# Antibody Fv designs against a phage tail assembly protein

Target, a phage tail assembly protein or one domain of it: MGLAKELRARRKVEAREVNVPAWSDDDGPFKLYCRPITCYDLDRLQKKHPNFLSNTTIGAMVDLILMKALDESGDKIFAAADRIDLMGEETNVISDIANQMFAEIESVEALEGN

Starting Fv: VH: QVQLVQSGAEVKKPGSSVKVSCKASGGTFYNYGISWVRQAPGQGLEWMGGIISSLGAINYAQKFQGRVTITADESTSTAYMELSSLRSEDTAVYYCARNIKSLLFFHGMDIWGQGTMVTVSS VL: DIQMTQSPSTLSASVGDRVTITCRASQSVVSWLAWYQQKPGKAPKLLIYKASNLQSGVPSRFSGSGSGTEFTLTISSLQPDDFATYYCQQYLMNPSTFGGGTKVEIK

Predicted complex (target, then binder):
């Protein structure tokens, strides 16, 4: 195992819960899960959306969701064919999910241990 | 403890440009977004744009697109905002602020500079 | 752009009062809303992020609530240090936008 792979393996990577109130049912808000966005994820998104980081379009957010949304078991929820239906969703719903996927820390001061 | 220290007050003529600096001391902004927000006298707050230096990502509010340039110098931990073609309505206090860590520019701002008064008058 | 409307624009209160400030968005911002306190000649100070999360170092008498289009900042027992102007900010969509402010004055 190479050093970079070993160093990555030392870090525990857990999927974060993302609640989607707009997709609620009788059991409450729809839940999906997302692991942290990696350099590989960004590279793939930038190939399709060259200005992804500086001008993140709604279509780019949908592609992020298609790529990163997991179920509780860690399996992808959406396939490429789901893109057309996600593009039919309200922009605030898509933006909310994408923002949660980008959010690493809600408060830097609380996490710095000061 | 991180602090943001801004350059001093400026008096400018209409049609000129101003460049305000924002230096992080006691830490870095490398992986944080830095936003620029202005406040005209007696008025509310207006977001202008931001930069995430480590990603080379820059975003501007559409209202300022074409007149504002936001840059950063990582070696000095300093961000800059340049506003061109100044008008009297650009008279305001200009703040830099560090966003709560995110890949998006649209986040809350947890650390603010002291502000830089820019006065545009004939 | 998402318009943020605060009410009231000015509020007179006494030390010890419960103070409530409302922020209304022209379209849903889900929970992507922050509250700031600003005193004359000073930079704004973050109080609440993501609608209801108290920023570190902010007294527990401050609380935020709401989602969607309507949000509330509450000060449970007003203190002398709390006379200031308060702003809400949506940060769901570009451009991020602020409310017009609520000035809390001594009665």
């Amino acid at each position: 195992m190479g050093l970079a792979k070993e160093l990555r393996a030392r870090r525990k990577v857990e999927a974060r819960e993302v609640n989607v109130p707009a997709w609620s049912d009788d059991d409450g808000p729809f839940k999906l899960y997302c692991r942290p966005i990696t350099c590989y994820d960004l590279d793939r998104l930038q190939k399709k959306h060259p200005n992804f980081l500086s001008n993140t379009t709604i279509g780019a957010m949908v592609d992020l969701i298609l790529m990163k949304a997991l179920d509780e078991s860690g399996d992808k929820i959406f396939a490429a064919a789901d893109r057309i239906d996600l593009m039919g969703e309200e922009t605030n719903v898509i933006s909310d999910i994408a923002n949660q996927m980008f959010a690493e820390i809600e408060s830097v001061e609380a996490l710095e241990g000061n | 403890q991180v602090q943001l220290v801004q350059s001093g007050a400026e008096v400018k003529k209409p049609g000129s440009s101003v460049k305000v600096s924002c230096k992080a001391s006691g830490g870095t902004f490398y992986n944080y977004g830095i936003s620029w927000v202005r406040q005209a006298p007696g008025q509310g707050l207006e977001w202008m744009g931001g930069i995430i230096s480590s990603l080379g990502a820059i975003n501007y509010a559409q209202k300022f697109q074409g007149r504002v340039t936001i840059t950063a110098d990582e070696s000095t931990s300093t961000a800059y905002m340049e506003l061109s073609s100044l008008r009297s309505e650009d008279t305001a206090v200009y703040y830099c602020a560090r966003n709560i860590k995110s890949l998006l520019f649209f986040h809350g701002m947890d650390i603010w500079g002291q502000g830089t008064m820019v006065t545009v008058s004939s | 752009d998402i318009q943020m409307t605060q009410s009231p624009s000015t509020l007179s209160a006494s030390v010890g009062d419960r103070v409530t400030i409302t922020c209304r968005a022209s379209q849903s911002v889900v929970s992507w809303l922050a509250w700031y306190q600003q005193k004359p000649g000073k930079a704004p100070k973050l109080l609440i992020y993501k609608a209801s999360n108290l920023q570190s170092g902010v007294p527990s008498r401050f609380s935020g609530s709401g989602s969607g289009t309507e949000f509330t900042l509450t000060i449970s027992s007003l203190q002398p240090d709390d006379f200031a102007t308060y702003y809400c900010q949506q940060y769901l969509m570009n451009p991020s936008t602020f409310g017009g402010g609520t000035k809390v004055e001594i009665k």

The site combined hydrophobic target residues (Leu53, Phe102) with a polar helical stretch (Asn92, Ser95, Asp96, Asn99, Gln100) and loop residues such as Glu104. Initially, the heavy chain covered the hydrophobic part and formed a salt bridge from its Lys101 to target Glu104, while the light chain lay against the polar stretch.

All structures and outcomes here came from a prediction model, not from experiments. Residues are numbered sequentially along each chain, without an antibody numbering scheme.

## Design 1: heavy Ile100 to Met

Heavy Ile100, in CDR-H3, had no persistent target contact. Replacing it with Met was predicted to be advantageous, and this design became the running best. Met made no lasting contact either, so any benefit from its flexible, unbranched side chain was probably indirect.

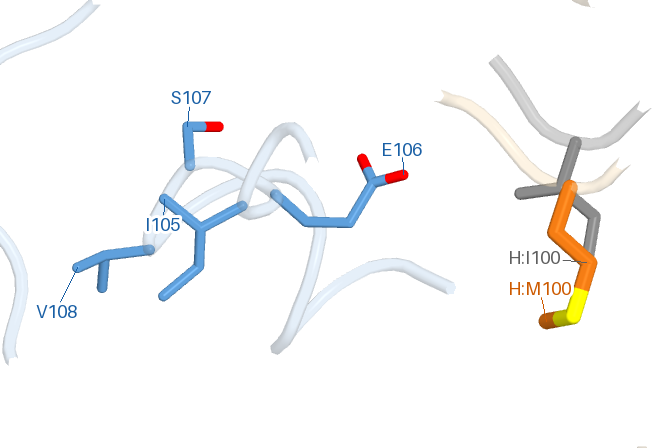
Heavy Ile100 (gray) to Met (orange), with target Ile105, Glu106, Ser107 and Val108 (blue). In every panel, a dashed line is a polar contact in that particular model; the description keeps to bonds found in a majority of the models.

## Design 2: heavy Ile58 to Leu, heavy Ser102 to Gly

Heavy Ile58 in CDR-H2 grazed target Leu53 and Ser54, while heavy Ser102 in CDR-H3 hydrogen-bonded to the backbone of target Phe102. Predicted affinity was lower with both changed. Leu grazed the same residues, but Gly, lacking a hydroxyl, lost the bond. Heavy Leu103 gained target Ile37, while heavy Leu55 lost target Leu42 and heavy His107 lost a hydrogen bond to target Asn99. The missing bonds may explain the result, though neither change was tested alone.

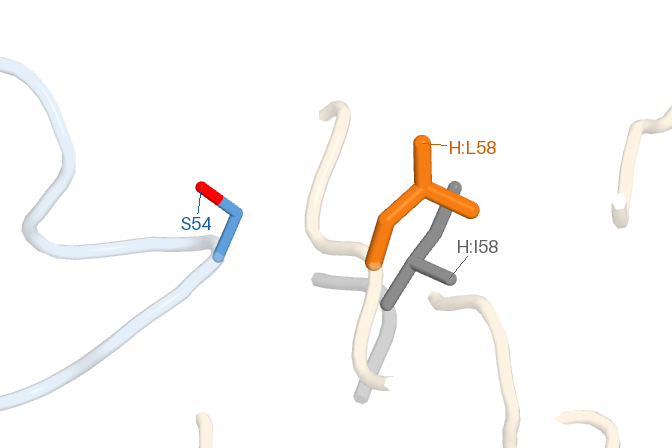
Heavy Ile58 to Leu, with target Ser54.

## Design 3: heavy Leu104 to Phe

In CDR-H3, heavy Leu104 rested against target Phe52, Leu53 and Phe102. Phe underperformed in silico. It kept those partners and added target Thr56, suggesting that a rigid ring fitted this hydrophobic patch less well despite reaching further.

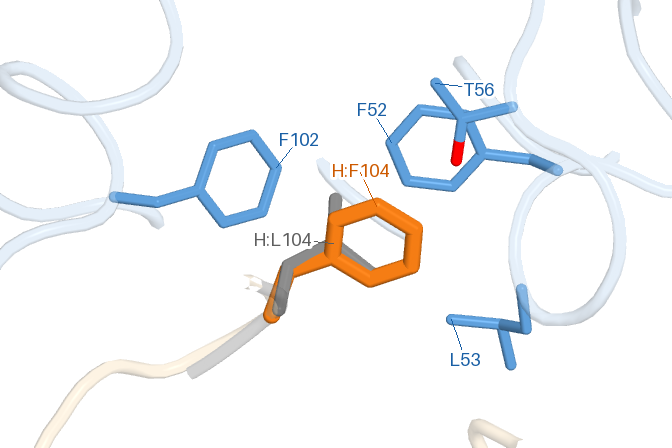
Heavy Leu104 to Phe, with target Phe52, Leu53, Thr56 and Phe102.

## Design 4: heavy Leu103 to Phe, light Tyr91 to Asn

Heavy Leu103 in CDR-H3 lay against target Phe102 and Glu104, sharing a backbone hydrogen bond with the former. Light Tyr91 in CDR-L3 brushed target Asn99. The pair of changes was predicted to be severely damaging. The model could not place the Fv reliably, so crowding by the new ring and loss of support from Tyr both remained possible causes.

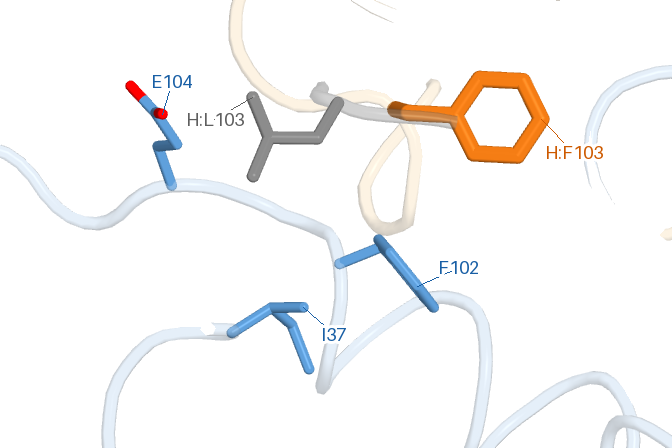
Heavy Leu103 to Phe, overlaid on the earlier pose, with target Ile37, Phe102 and Glu104.

## Design 5: heavy Leu104 to Tyr, light Ser28 to Asp

Heavy Leu104 sat against target Phe52, Leu53 and Phe102, and light Ser28 in CDR-L1 lightly touched target Asn92. Predicted binding was greatly reduced, and no dependable pose emerged. Tyr may have fitted poorly, as Phe seemed to, but the added negative charge could also have contributed.

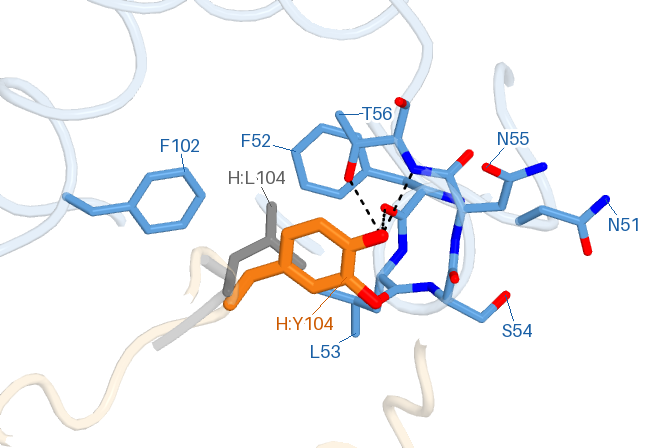
Heavy Leu104 to Tyr, with target residues including Phe52, Leu53 and Phe102.

## Design 6: heavy Gly108 to Ala, light Ser96 to Pro

Neither heavy Gly108 in CDR-H3 nor light Ser96 in CDR-L3 consistently touched the target. Together the changes were computed to be favorable, and both joined Met100 in the running best.

The new residues also stayed off the target, but contacts appeared elsewhere. Heavy Lys101 formed a backbone hydrogen bond with target Glu104, heavy Leu103 reached target Ile37, and the backbone of light Leu92 bonded to target Asn99. Ala and Pro both restrict backbone motion, so either or both may have steadied the loops.

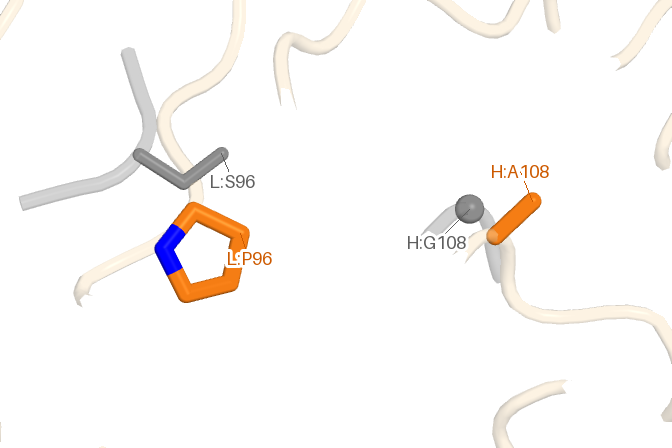
Heavy Gly108 to Ala and light Ser96 to Pro, with no target residue near enough to draw.

## Design 7: heavy Arg98 to Leu, heavy Leu103 to Arg

Heavy Arg98, at the base of CDR-H3, had no regular target partner. Heavy Leu103 nestled against target Ile37 and Phe102, keeping its backbone bond. Predicted affinity was much lower, with no trustworthy pose. Putting a charge against hydrophobic residues was a plausible cause, though not an isolated one.

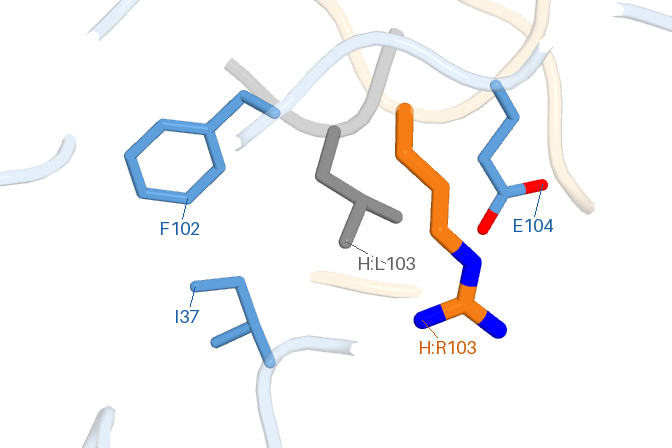
Heavy Leu103 to Arg, overlaid on the earlier pose, with target Ile37, Phe102 and Glu104.

## Design 8: heavy Leu55 to Glu

Heavy Leu55 in CDR-H2 leaned on target Leu53. Glu was computed to be strongly unfavorable. It kept that contact, but the backbone bonds from heavy Lys101 to target Glu104 and heavy Leu103 to target Phe102 disappeared. A carboxylate is costly to strip of water, and placing one on this nonpolar surface probably unsettled the interface.

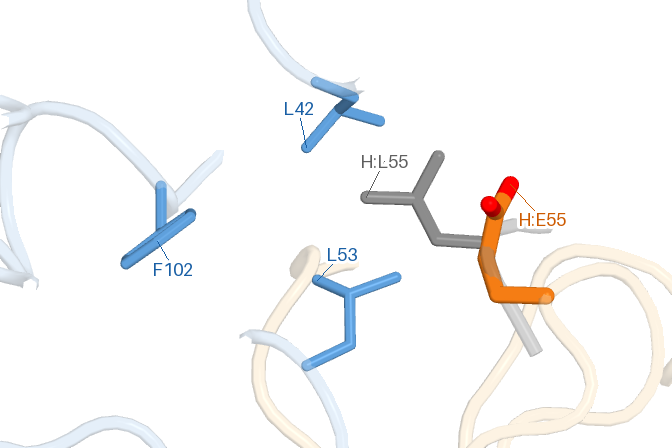
Heavy Leu55 to Glu, with target Leu42, Leu53 and Phe102.

## Design 9: heavy Tyr32 to Gly, heavy Leu55 to Ile

Heavy Tyr32 in CDR-H1 skimmed target Glu106, and heavy Leu55 contacted target Leu53. This design underperformed badly in silico. Ile retained Leu53, but Gly had no steady partner and the pose moved. Heavy Lys101 lost its packing and backbone bond with target Glu104, and heavy Leu103 lost target Ile37. Either the missing ring or Ile's different branching could have been responsible.

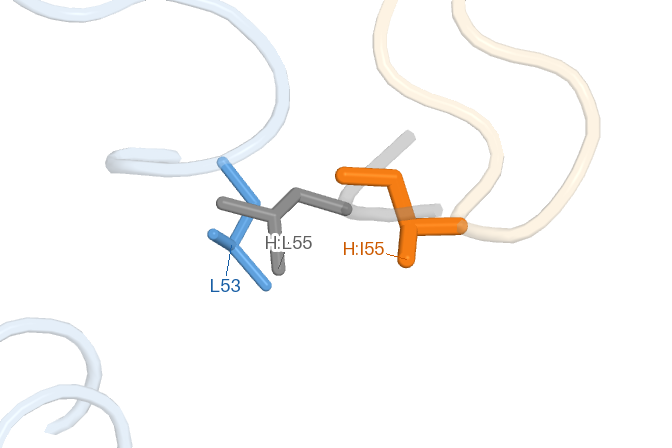
Heavy Leu55 to Ile, with the old binder overlaid on the new pose, beside target Leu53.

## Design 10: heavy Leu55 to Phe, heavy Arg98 to Leu

Heavy Leu55 met target Leu53, whereas heavy Arg98 lacked a stable contact. The combination was predicted to be tolerated, and the running best stood. Phe held on to Leu53, and heavy Leu98 stayed clear of the target. In a shifted pose, heavy Leu103 gained target Ile105, perhaps offsetting heavy Lys101's lost packing and backbone bond with target Glu104. This tolerance pointed to heavy Arg103 as the likelier problem in design 7.

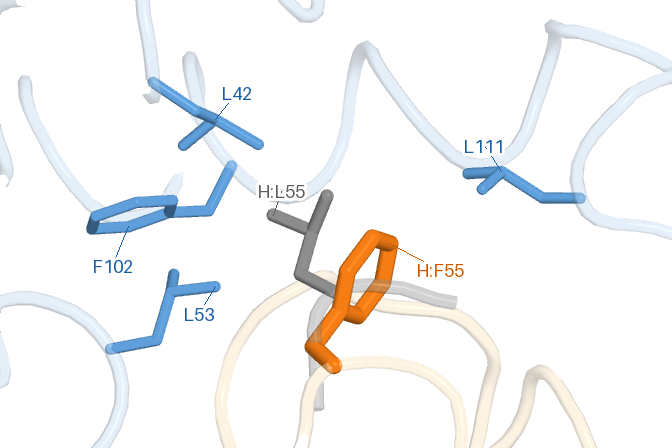
Heavy Leu55 to Phe, with target Leu42, Leu53, Phe102 and Leu111.

## Design 11: light Trp32 to Phe

Light Trp32 in CDR-L1 hydrogen-bonded to target Asp96 and lay across target Asn99 and Gln100. With Phe, predicted binding was sharply reduced and the pose became uncertain. Phe is smaller and lacks the indole NH, so it probably could replace neither the bond nor the broad packing.

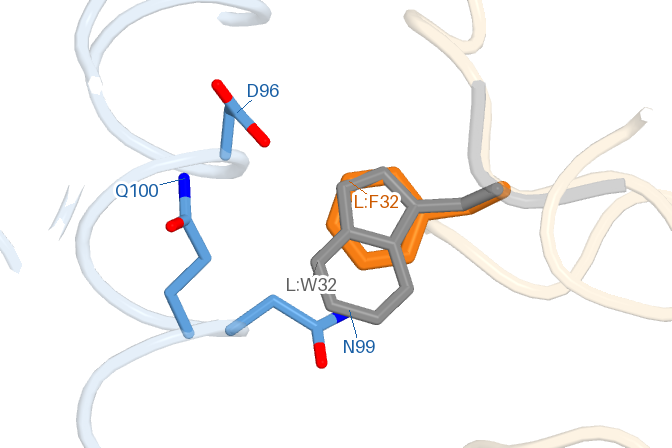
Light Trp32 to Phe, overlaid on the earlier pose, with target Asp96, Asn99 and Gln100.

## Design 12: light Val30 to Arg

Light Val30, also in CDR-L1, pressed against target Asp96. Arg was predicted to be highly damaging, and the model found no convincing placement. Although Arg can pair with Asp, its long side chain may not have fitted this close to the helix.

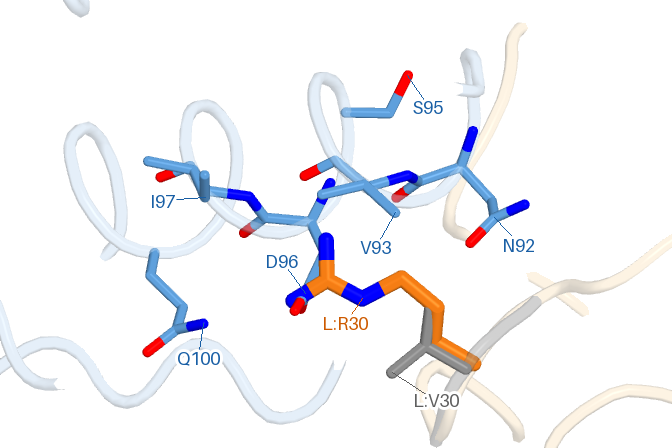
Light Val30 to Arg, overlaid on the earlier pose, with target residues including Ser95, Asp96 and Gln100.

## Design 13: heavy Phe105 to Pro

Heavy Phe105 in CDR-H3 made no sustained target contact. Predicted binding was essentially unchanged, and Pro was not carried forward. It only grazed target Leu53 and Ser54, suggesting that this position contributed little directly.

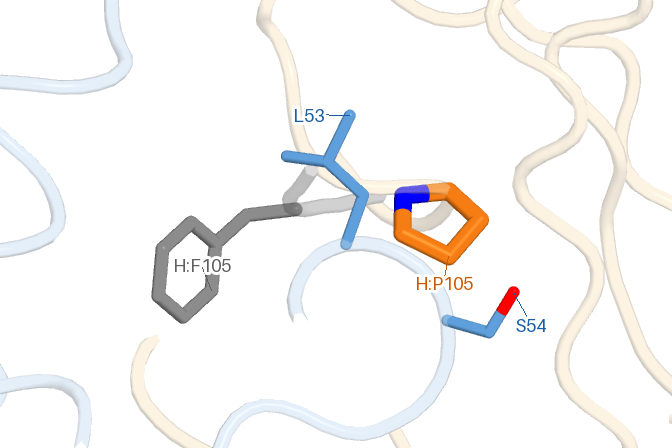
Heavy Phe105 to Pro, with the old binder overlaid on the new pose, beside target Leu53 and Ser54.

## Design 14: heavy Leu103 to Gly

Heavy Leu103 touched target Ile37 and Phe102, with a backbone bond to the latter. Predicted affinity was far lower with Gly. Only a faint Phe102 contact remained, heavy Leu55 lost target Leu53, and heavy Lys101 lost its backbone bond to target Glu104. The leucine apparently anchored the loop, helping neighboring contacts form.

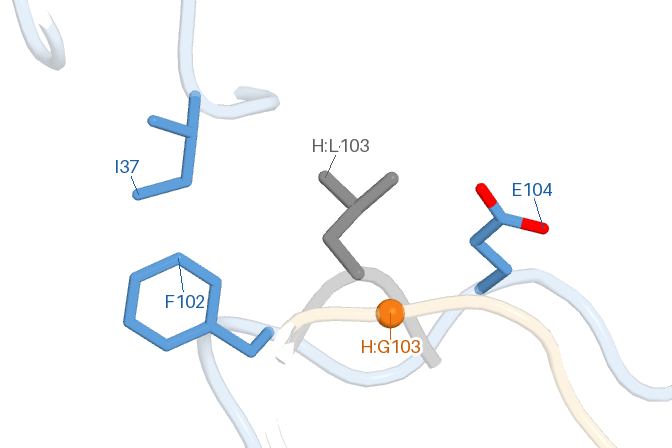
Heavy Leu103 to Gly, with target Ile37, Phe102 and Glu104.

## Design 15: heavy His107 to Tyr, light Leu92 to Pro

Heavy His107 in CDR-H3 brushed target Ala103. Light Leu92 in CDR-L3 covered target Asn92, Ser95 and Asp96, and its backbone bonded to target Asn99. The changes were computed to be very unfavorable, leaving no reliable pose. Pro may have distorted that backbone and removed packing, though the bulkier Tyr could share responsibility.

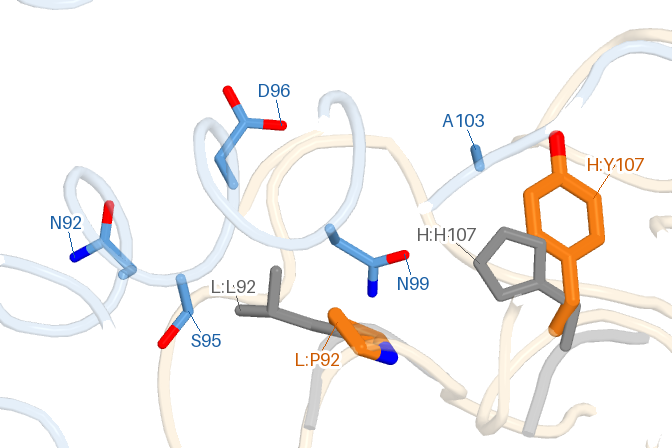
Light Leu92 to Pro and heavy His107 to Tyr, overlaid on the earlier pose, with target Asn92, Ser95, Asp96, Asn99 and Ala103.

## Design 16: heavy Arg98 to Gly, heavy Leu103 to Phe

Heavy Arg98 had no steady partner, while heavy Leu103 engaged target Ile37 and Phe102. In silico, the design underperformed by a wide margin. Gly remained off the target, and Phe kept its packing on Phe102 but lost the backbone bond and Ile37. Heavy Leu55 also lost target Leu53, and heavy Lys101 its backbone bond to target Glu104. The ring may have fitted poorly, or Gly may have loosened the loop's base.

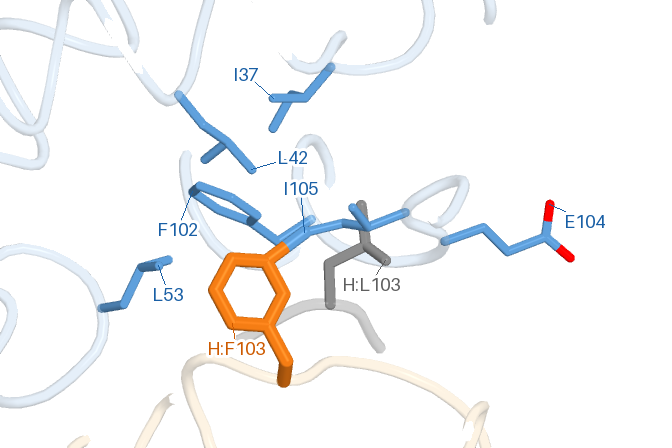
Heavy Leu103 to Phe, with target residues including Ile37, Phe102 and Glu104.

## The overall best

Design 6 was the best, combining heavy Ile100 to Met, heavy Gly108 to Ala and light Ser96 to Pro. It far outperformed the starting Fv in silico, with a moderately confident interface.

Final Fv: VH: QVQLVQSGAEVKKPGSSVKVSCKASGGTFYNYGISWVRQAPGQGLEWMGGIISSLGAINYAQKFQGRVTITADESTSTAYMELSSLRSEDTAVYYCARNMKSLLFFHAMDIWGQGTMVTVSS VL: DIQMTQSPSTLSASVGDRVTITCRASQSVVSWLAWYQQKPGKAPKLLIYKASNLQSGVPSRFSGSGSGTEFTLTISSLQPDDFATYYCQQYLMNPPTFGGGTKVEIK

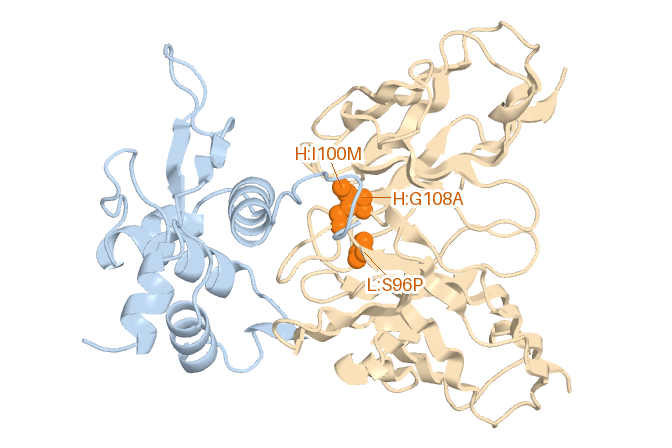
The final complex, with the target pale blue, the Fv pale orange and the changed side chains as orange spheres.

## What this target wants

On the heavy chain, the predictions favored leucines at 103 and 104 against target Phe102, with Leu103 also reaching target Ile37. They favored a hydrophobic residue at heavy 55 (Leu, or possibly Phe) beside Ala57 on target Leu53. Backbone bonds from heavy Lys101 to target Glu104 and heavy Leu103 to target Phe102 completed this side.

On the light chain, they favored Trp32 bonding to target Asp96, a compact Val30 beside it, and Leu92 along the same helix.

The predictions disfavored charge at heavy 55, Gly at heavy 103, Phe at heavy 104 and light 32, and Arg at light 30. Paired changes also cast doubt on Phe or Arg at heavy 103 and Pro at light 92. The predicted gains came from keeping the contact residues and changing CDR3 positions that did not themselves hold the target.